# Minibinder variants against a bacterial manganese-binding lipoprotein

A tryptophan flanked by arginines marks one end of a largely helical site on the target, the substrate-binding lipoprotein of a bacterial manganese ABC transporter. The binder is a 79-residue miniprotein that meets this site with its strands and a helix. All structures and effects on binding described here are computed, so they are plausible estimates and not measurements.

Target sequence: MWLVALLMLLSAGLLQGQEGKRLLAVCSTTQVADFTRQVVGDRWEVRSILAPGQDPHVYEIKPGDSQLVSQADLCVENGWHLEGKEWMSKLAHGANKPLVTGVEGLEPLKIEGEGITLQDPHAWFTPLNAATYVRNIVRGVSTIDPEHKAEYEARAELYLNQLRTLHLWIQRQVSQLPPSQRVLVTSHDAFGYFCAGYGFVSKSPTGWSTGDEVGGGATPERQRQVAESLRQFGVKAIFVETSVNPKLIRQIANDAGVQIGGELYSDSMGPPGSAGETYIGMMRENVLTIVHALK

Starting binder sequence: GKITRYLLKTEDGIDIDIIIEYDPDDGFYPIDFKLTKGDDTLKANFFFDGDEDDFDEVLIEVAKNLKQLVRIFQLRRAS

The two are predicted to dock like this:
Amino acid sequence: MWLVALLMLLSAGLLQGQEGKRLLAVCSTTQVADFTRQVVGDRWEVRSILAPGQDPHVYEIKPGDSQLVSQADLCVENGWHLEGKEWMSKLAHGANKPLVTGVEGLEPLKIEGEGITLQDPHAWFTPLNAATYVRNIVRGVSTIDPEHKAEYEARAELYLNQLRTLHLWIQRQVSQLPPSQRVLVTSHDAFGYFCAGYGFVSKSPTGWSTGDEVGGGATPERQRQVAESLRQFGVKAIFVETSVNPKLIRQIANDAGVQIGGELYSDSMGPPGSAGETYIGMMRENVLTIVHALK
Amino acid sequence: GKITRYLLKTEDGIDIDIIIEYDPDDGFYPIDFKLTKGDDTLKANFFFDGDEDDFDEVLIEVAKNLKQLVRIFQLRRAS
């Protein structure tokens, strides 16, 4: 009788303690954090290591980041070396934390350089690929918290509907441009998936990484290819990015007499209150900026 | 644009407030949902790709999303 009452009190206390504390997801970038929020709602606290406008290719880990990851119940990364030198996977593995890799199972675009084939990590730039990120996150959070799997699946299905709507909307917006006008020149090679998905030619003076990795950085050959493309296609406008130093694109625009058509969200969403504060918001704003400038 | 608002209540007492607006400049429908029961609130923002003639399709999509939102609301309360 006394032992049963004590066990009931201990069980009740443990259950209340567990129910009163939110699980923590620690995400590398703002966009994978946004995908995670769509899946978990307010049931989890969701934190991003990067703030809006920060560049994942060249980010240097801080002591506070290790401390935050040590508190996580789940880590989420993009993968395919978007996080330069695999800084997110190193943090998660170093703290012995489970890790979701958003790009897992996607068909990569390939980057060729110096006899090496790499995977272009910017896969979230189509809503159809973003759906795979979401499904990977559902699996990860459902493994940690199987009691609420039905809620995560219901939230994901709702968001997958919105991603399909976004895809169709992008197709309709882009259709305002004749194919010959679909040349997207940006600061770095972040838009390959967008361009392949919606029929653009992609050019940039900086490679897929702003860092020193193979195929990364700005090169004289890439800059010459951009200049040639401006002439060949009669490009009306070129674009800077919120997370990349605009100096090189501004120089190219000035030298070629081509206008800056606007600023795009690339490796980062915008801050709270901005048009780019969600993944869908950043994609819509980018498409409106691109189509307006190139029409 | 034109604004249409629906105020609904489920049999189990969830109050539902839906605002649908047509945005003629961008050619789409922003849609806002608010579900409440007691102190519990669930808000969601969506959009539907279409023009003014697509309102019936918008309502079908609203019904699909509402069904899932009601399910989410109920699942959160049950836990």

The binder's fourth strand lies across the target from L158 to the tryptophan, W169, and its neighbour R172. The binder's helix follows the target from L158 back to A150 and ends beside the loop bearing target D42 and R43. Each trial is made from, and compared with, the working design, meaning the best variant so far.

## The fourth strand and the end of the helix

Trial 1 combines F47A and R76Y. Binder F47 sits among target T165, L166, W169, I280 and R284, while binder R76 forms a salt bridge with target D42 and lies against E151, close to the like-charged R155. Predicted affinity decreases, and both mutations are dropped. The binder shifts, leaving A47 with only glancing contact to target A5 and L6 and placing Y76 against target L14, R43 and E151. Binder D49 also loses its salt bridge to target R172. Removing a well-enclosed aromatic ring is a likely cause, but the two mutations are not tested separately.

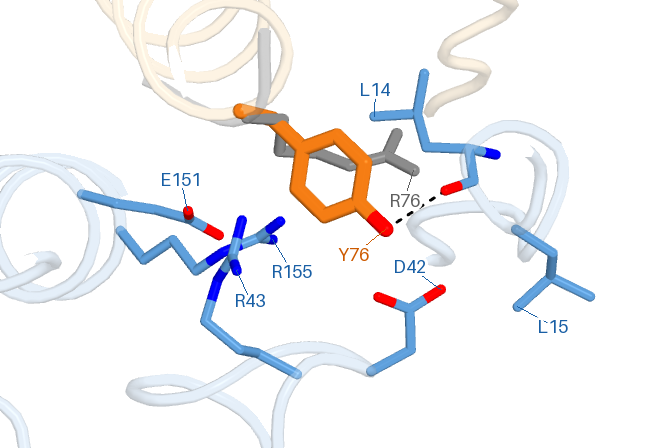
R76Y near target D42, R43, E151 and R155, with the old binder laid onto the new pose, the old side chain in gray, the new one in orange and target residues in blue. Here and below, any dashes link polar atoms that lie close in one sampled model; some don't hold up in repeat predictions, and the text doesn't count them.

Trial 2 pairs F46H with L75Q. Binder F46 rests on target L158 and Q162, and binder L75 on target A150 and E151. This variant is predicted to bind far worse and is set aside. It has no reliable placement on the target, so its new contacts cannot be described. Both mutations make a nonpolar contact residue more polar, which may explain the loss, though either could account for most of it.

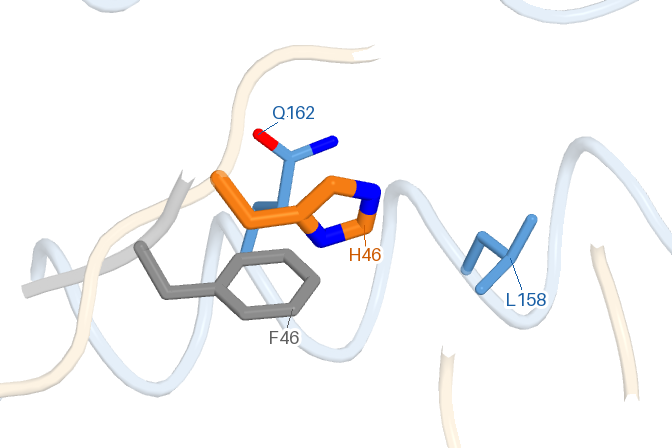
F46H beside target L158 and Q162.

Trial 3 makes D49M, replacing a binder aspartate that touches target W169 and forms a salt bridge with R172. Predicted affinity is about the same, and the starting sequence remains the working design. M49 keeps the W169 contact without the salt bridge. Elsewhere, binder R76 gains a salt bridge to target E151 but approaches the positive R43. The charge at position 49 appears dispensable, perhaps because nonpolar contact with the tryptophan compensates.

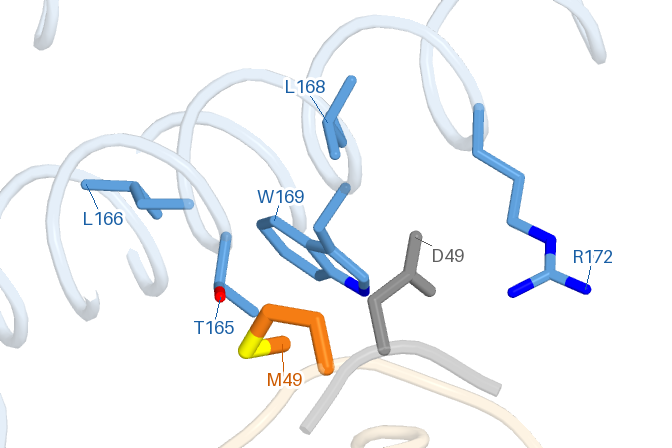
D49M with target T165, L166, L168, W169 and R172.

## The middle of the helix

Trial 4 introduces R71Q at a binder position that only grazes target A150 and A154. The modelled interface is essentially unchanged, and the mutation is not kept. Q71 makes no persistent contact with the target, which suggests that this position lies at the margin of the site.

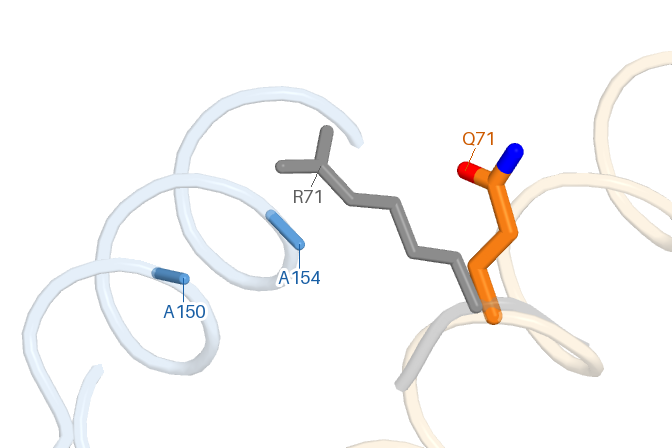
R71Q near target A150 and A154.

In trial 5, Q68I replaces a binder glutamine in light contact with target A154, E157 and L158. Predicted affinity increases greatly, and Q68I enters the working design. The isoleucine settles against those same residues, and binder N65 gains a hydrogen bond to target N161. A branched hydrocarbon side chain probably suits the surface formed by the alanine, the leucine and the aliphatic part of the glutamate, covering it without the cost of burying a polar amide.

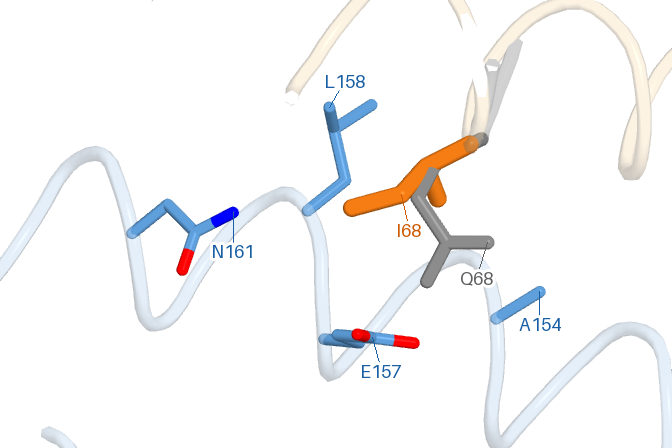
Q68I with target A154, E157, L158 and N161.

## The strands around target W169 and R172

Trial 6 tests G27A in the binder's third strand, where the glycine backbone forms a hydrogen bond with target R172. No appreciable change in affinity is expected, and glycine stays. A27 makes the same bond, consistent with a main-chain interaction that can accommodate an added methyl group.

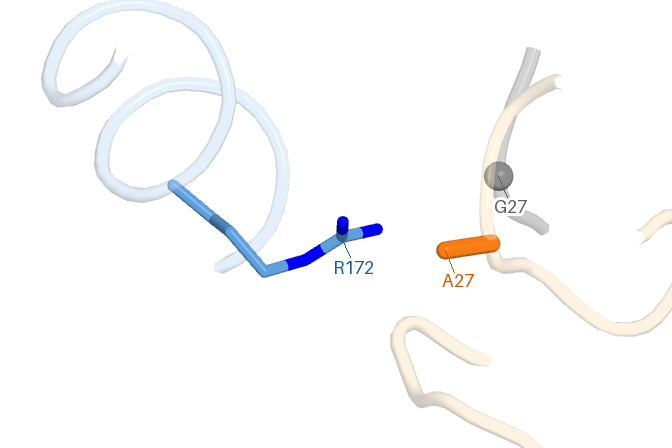
G27A beside target R172.

Trial 7 combines D49M with G50D. Binder D49 touches target W169 and pairs with R172, which the adjacent binder loop residue G50 only brushes. The variant is predicted to bind about as well as the working design, and neither mutation is retained. M49 lies against target L168, W169 and R172, and D50 makes a backbone hydrogen bond to R172. However, binder G27 loses its bond to R172 and binder F28 loses contact with target R284, so the gains and losses may cancel.

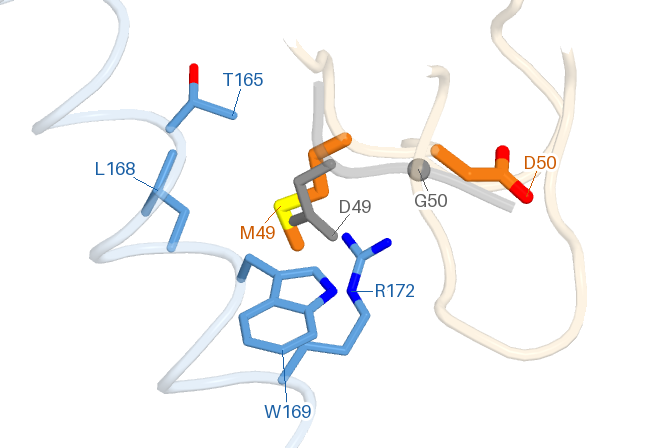
D49M and G50D with target T165, L168, W169 and R172.

Trial 8 makes F28L, changing a third-strand phenylalanine that contacts target W169 and R284. The modelled interface improves, and the mutation is carried forward. The binder shifts its position, with L28 resting on W169 and no longer on R284. The smaller nonpolar side chain may let the strand sit more comfortably against the tryptophan, although the contacts alone do not explain the gain.

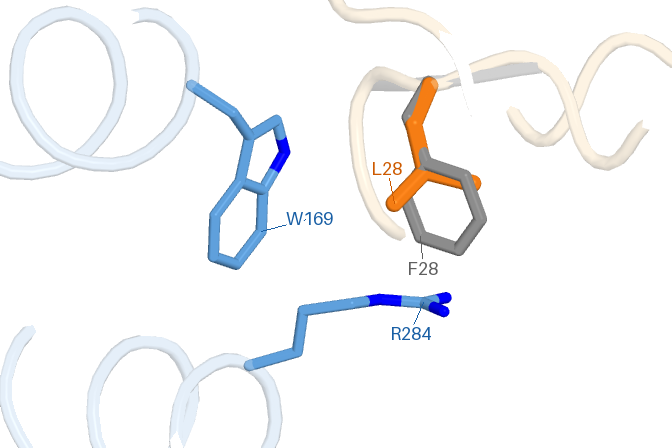
F28L near target W169 and R284, with the old binder laid onto the new pose.

## The loops and the rim of the site

Trial 9 places S79N at the binder's C-terminus, where serine makes only marginal contact with target R43 and H148 in the working design. Predicted affinity holds steady, so serine remains. N79 leans against H148, but a contact at a presumably mobile chain end seems to add little.

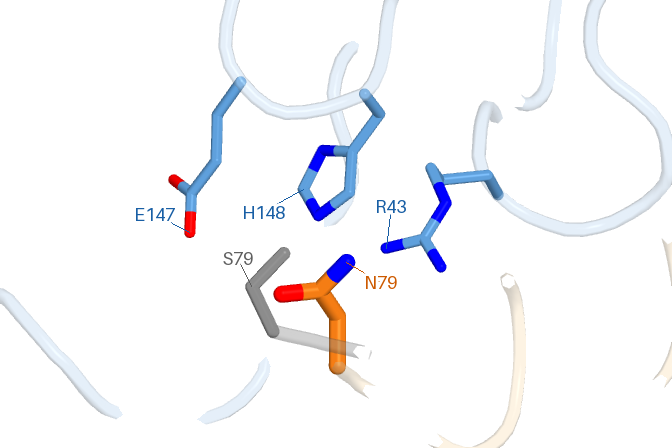
S79N with target R43, E147 and H148.

Trial 10 tests E11V at a binder loop position with no lasting contact to the target. The modelled interface neither improves nor deteriorates appreciably, and the mutation is left out. Valine also fails to engage the target, which probably explains why exchanging a charged side chain for a nonpolar one matters so little.

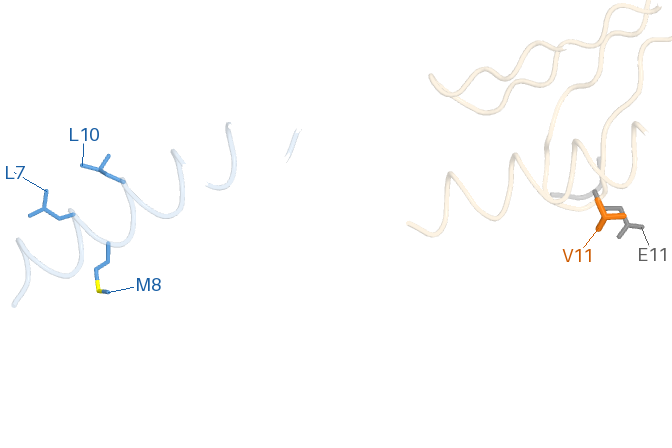
E11V shown with target L7, M8 and L10.

Trial 11 makes D49N, converting the binder carboxylate that lies against target W169 and pairs with R172 into a neutral amide. Expected affinity is similar, and the working design keeps aspartate. N49 contacts target L168 and W169 and forms a hydrogen bond with R172. As with methionine, the result suggests that a salt bridge is only one of several acceptable interactions here.

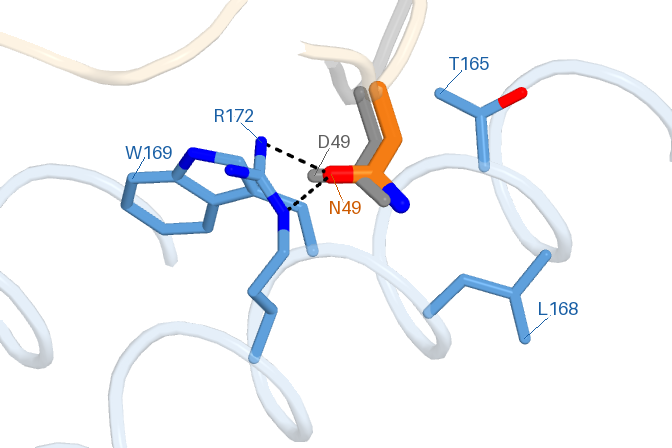
D49N with target T165, L168, W169 and R172.

Trial 12 combines D26R and F48A. Binder loop residue D26 touches target L288 and makes a backbone hydrogen bond to W169, while binder F48 only skims target T165. The pair is expected to enhance affinity, and both mutations join the working design. R26 preserves the aspartate's contacts and adds a salt bridge to target E285, and binder G27 gains a backbone hydrogen bond to W169. A48 remains at the fringe of T165. Replacing a negative charge with a positive one near E285 is a plausible explanation, but no variant separates it from the effect of F48A.

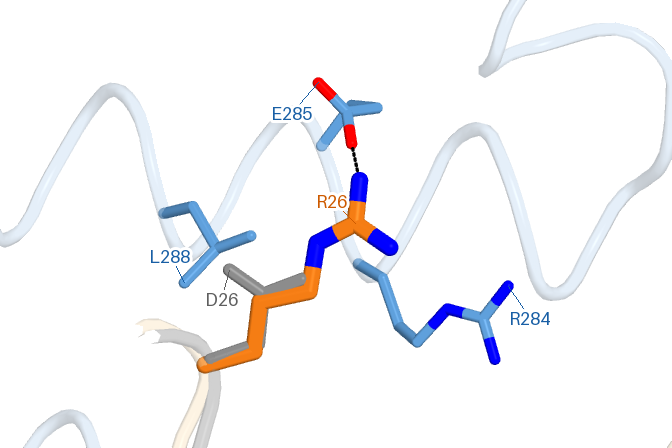
D26R with target R284, E285 and L288.

## Charged surroundings of the helix and strands

Trial 13 makes R76K, changing the binder arginine that pairs with target D42, touches E151 and lies near R155. Predicted affinity stays level, and arginine is retained. K76 keeps both the salt bridge and the proximity to R155 but loses the E151 contact. Lysine appears to reproduce much the same balance of attraction and repulsion.

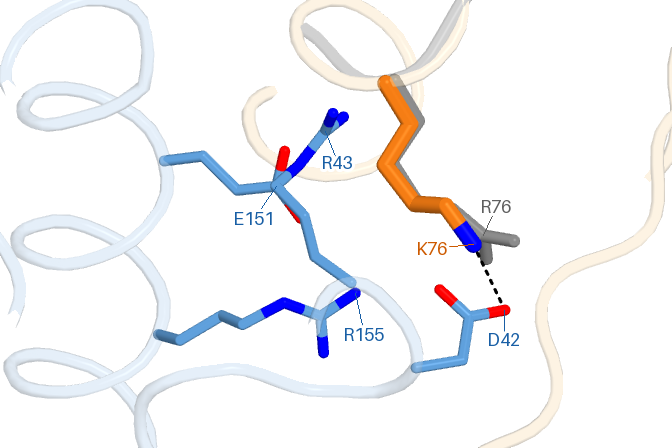
R76K with target D42, R43, E151 and R155.

Trial 14 introduces L28R where the binder leucine rests on target W169. The modelled interface deteriorates sharply, and leucine stays. R28 gives up the tryptophan contact and lies close to target R284. Its neighbours are also affected: binder R26 and G27 lose their backbone hydrogen bonds to W169, and R26 no longer touches target L288. Charge repulsion, together with the loss of a nonpolar contact that both phenylalanine and leucine provide, probably dislodges this segment.

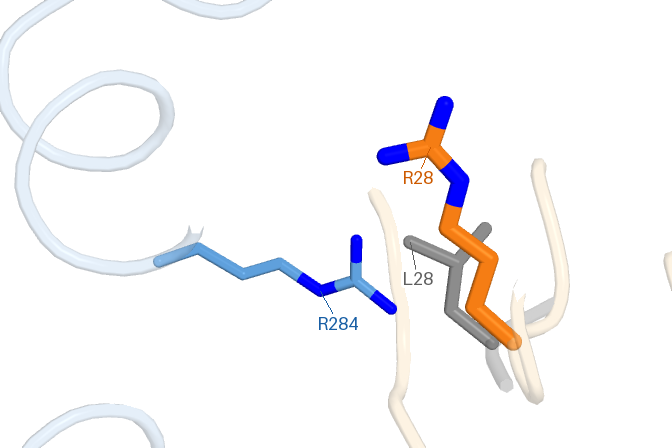
L28R near target R284, with the old binder laid onto the new pose.

In trial 15, R76Q removes the binder charge that pairs with target D42, next to E151 and R155. The variant is predicted to bind about equally well and is not adopted. Q76 has no salt bridge but forms a hydrogen bond with R155. Losing the attraction to D42 may be offset by turning a repulsive neighbour into a bonding partner.

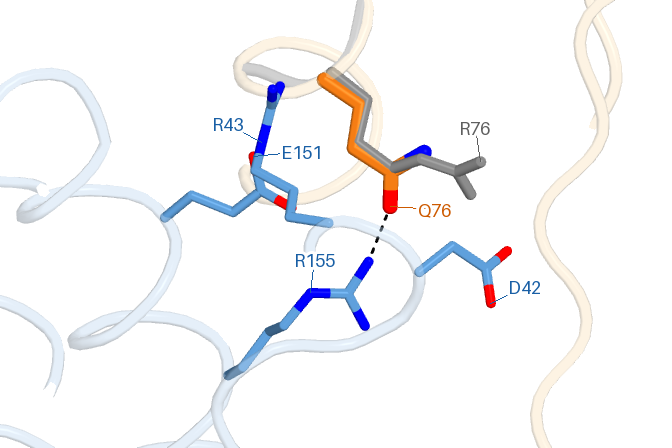
R76Q with target D42, R43, E151 and R155.

Trial 16 tests R71Y, replacing a binder arginine that has no consistent target contact in the working design. There is little change in predicted affinity, and the mutation is not carried forward. Y71 does reach target A154. Since arginine, glutamine and tyrosine all fare similarly, this position is probably too peripheral for that contact to matter.

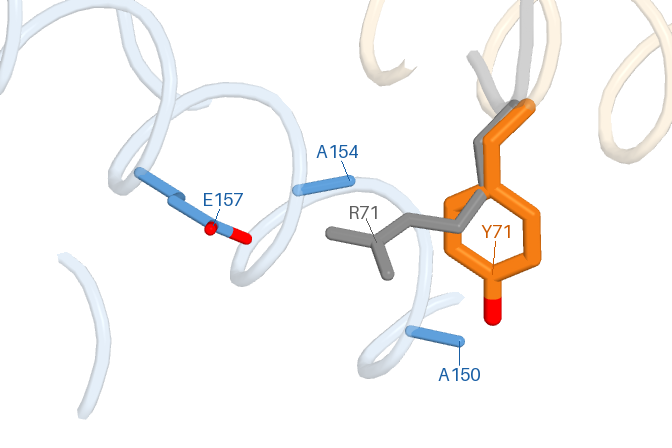
R71Y with target A150, A154 and E157.

Trial 17 makes D49P at the binder aspartate that touches target W169 and pairs with R172. The modelled interface is comparable overall, and aspartate remains. P49 lies against target T165 and W169, while binder D54 takes over the salt bridge to R172. Binder R26 gains a backbone hydrogen bond to target Q173, but loses its pairing with E285 and approaches R284. Binder G27 loses its backbone bonds to W169 and R172. The polar network around the tryptophan seems able to rearrange at little net cost.

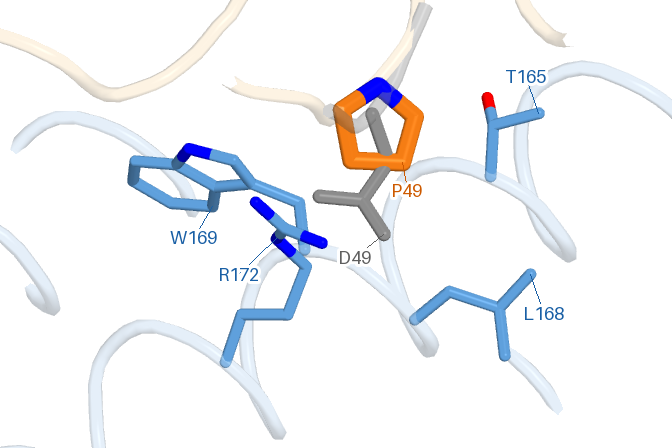
D49P with target T165, L168, W169 and R172.

## The interface as a whole

The best design is the one from trial 12, carrying D26R, F28L, F48A and Q68I. It is predicted to bind far better than the starting binder, and its interface is modelled with confidence.

Final binder sequence: GKITRYLLKTEDGIDIDIIIEYDPDRGLYPIDFKLTKGDDTLKANFFADGDEDDFDEVLIEVAKNLKILVRIFQLRRAS

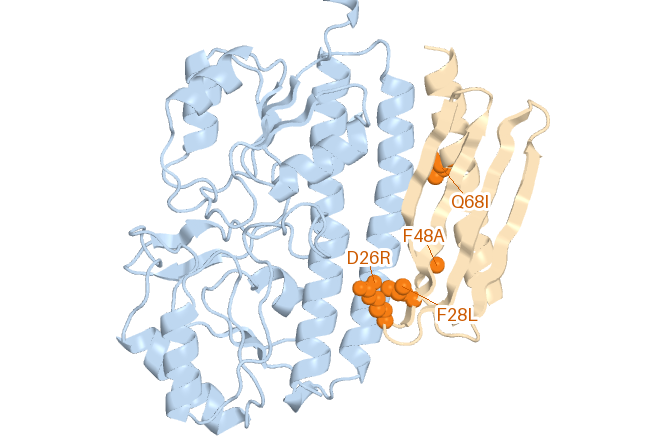
The final complex, with the target in pale blue, the binder in pale orange and the side chains that differ from the start as orange spheres.

The predictions favor nonpolar coverage of both the tryptophan region and the helical surface around target L158. At the tryptophan, binder F47 sits among target T165, L166, W169, I280 and R284, and leucine is preferred to phenylalanine at binder position 28. Along the helical surface, binder F46, I68, L69 and I72 gather around target L158, with binder L75 extending the contact to target A150 and E151. Isoleucine in place of glutamine at position 68 gives the largest predicted gain from a single mutation.

Polar contacts border these patches. Binder R26, G27 and G50 make backbone hydrogen bonds to target W169 or R172, and binder N65 bonds to target N161. Arginine at position 26, facing target E285, is favored in combination with alanine at position 48. Binder positions 11, 49, 71 and 79 tolerate the substitutions tried, and position 76 accepts lysine or glutamine, so the salt bridges from positions 49 and 76 appear optional.

The clearest thing to avoid is arginine at binder position 28, where it faces target R284. The paired mutations also argue, less specifically, against truncating F47 or making F46 and L75 polar. Overall, the predictions favor a binder that keeps aromatic side chains at positions 46 and 47, places aliphatic ones at 28 and 68, and leaves charged groups at the rim.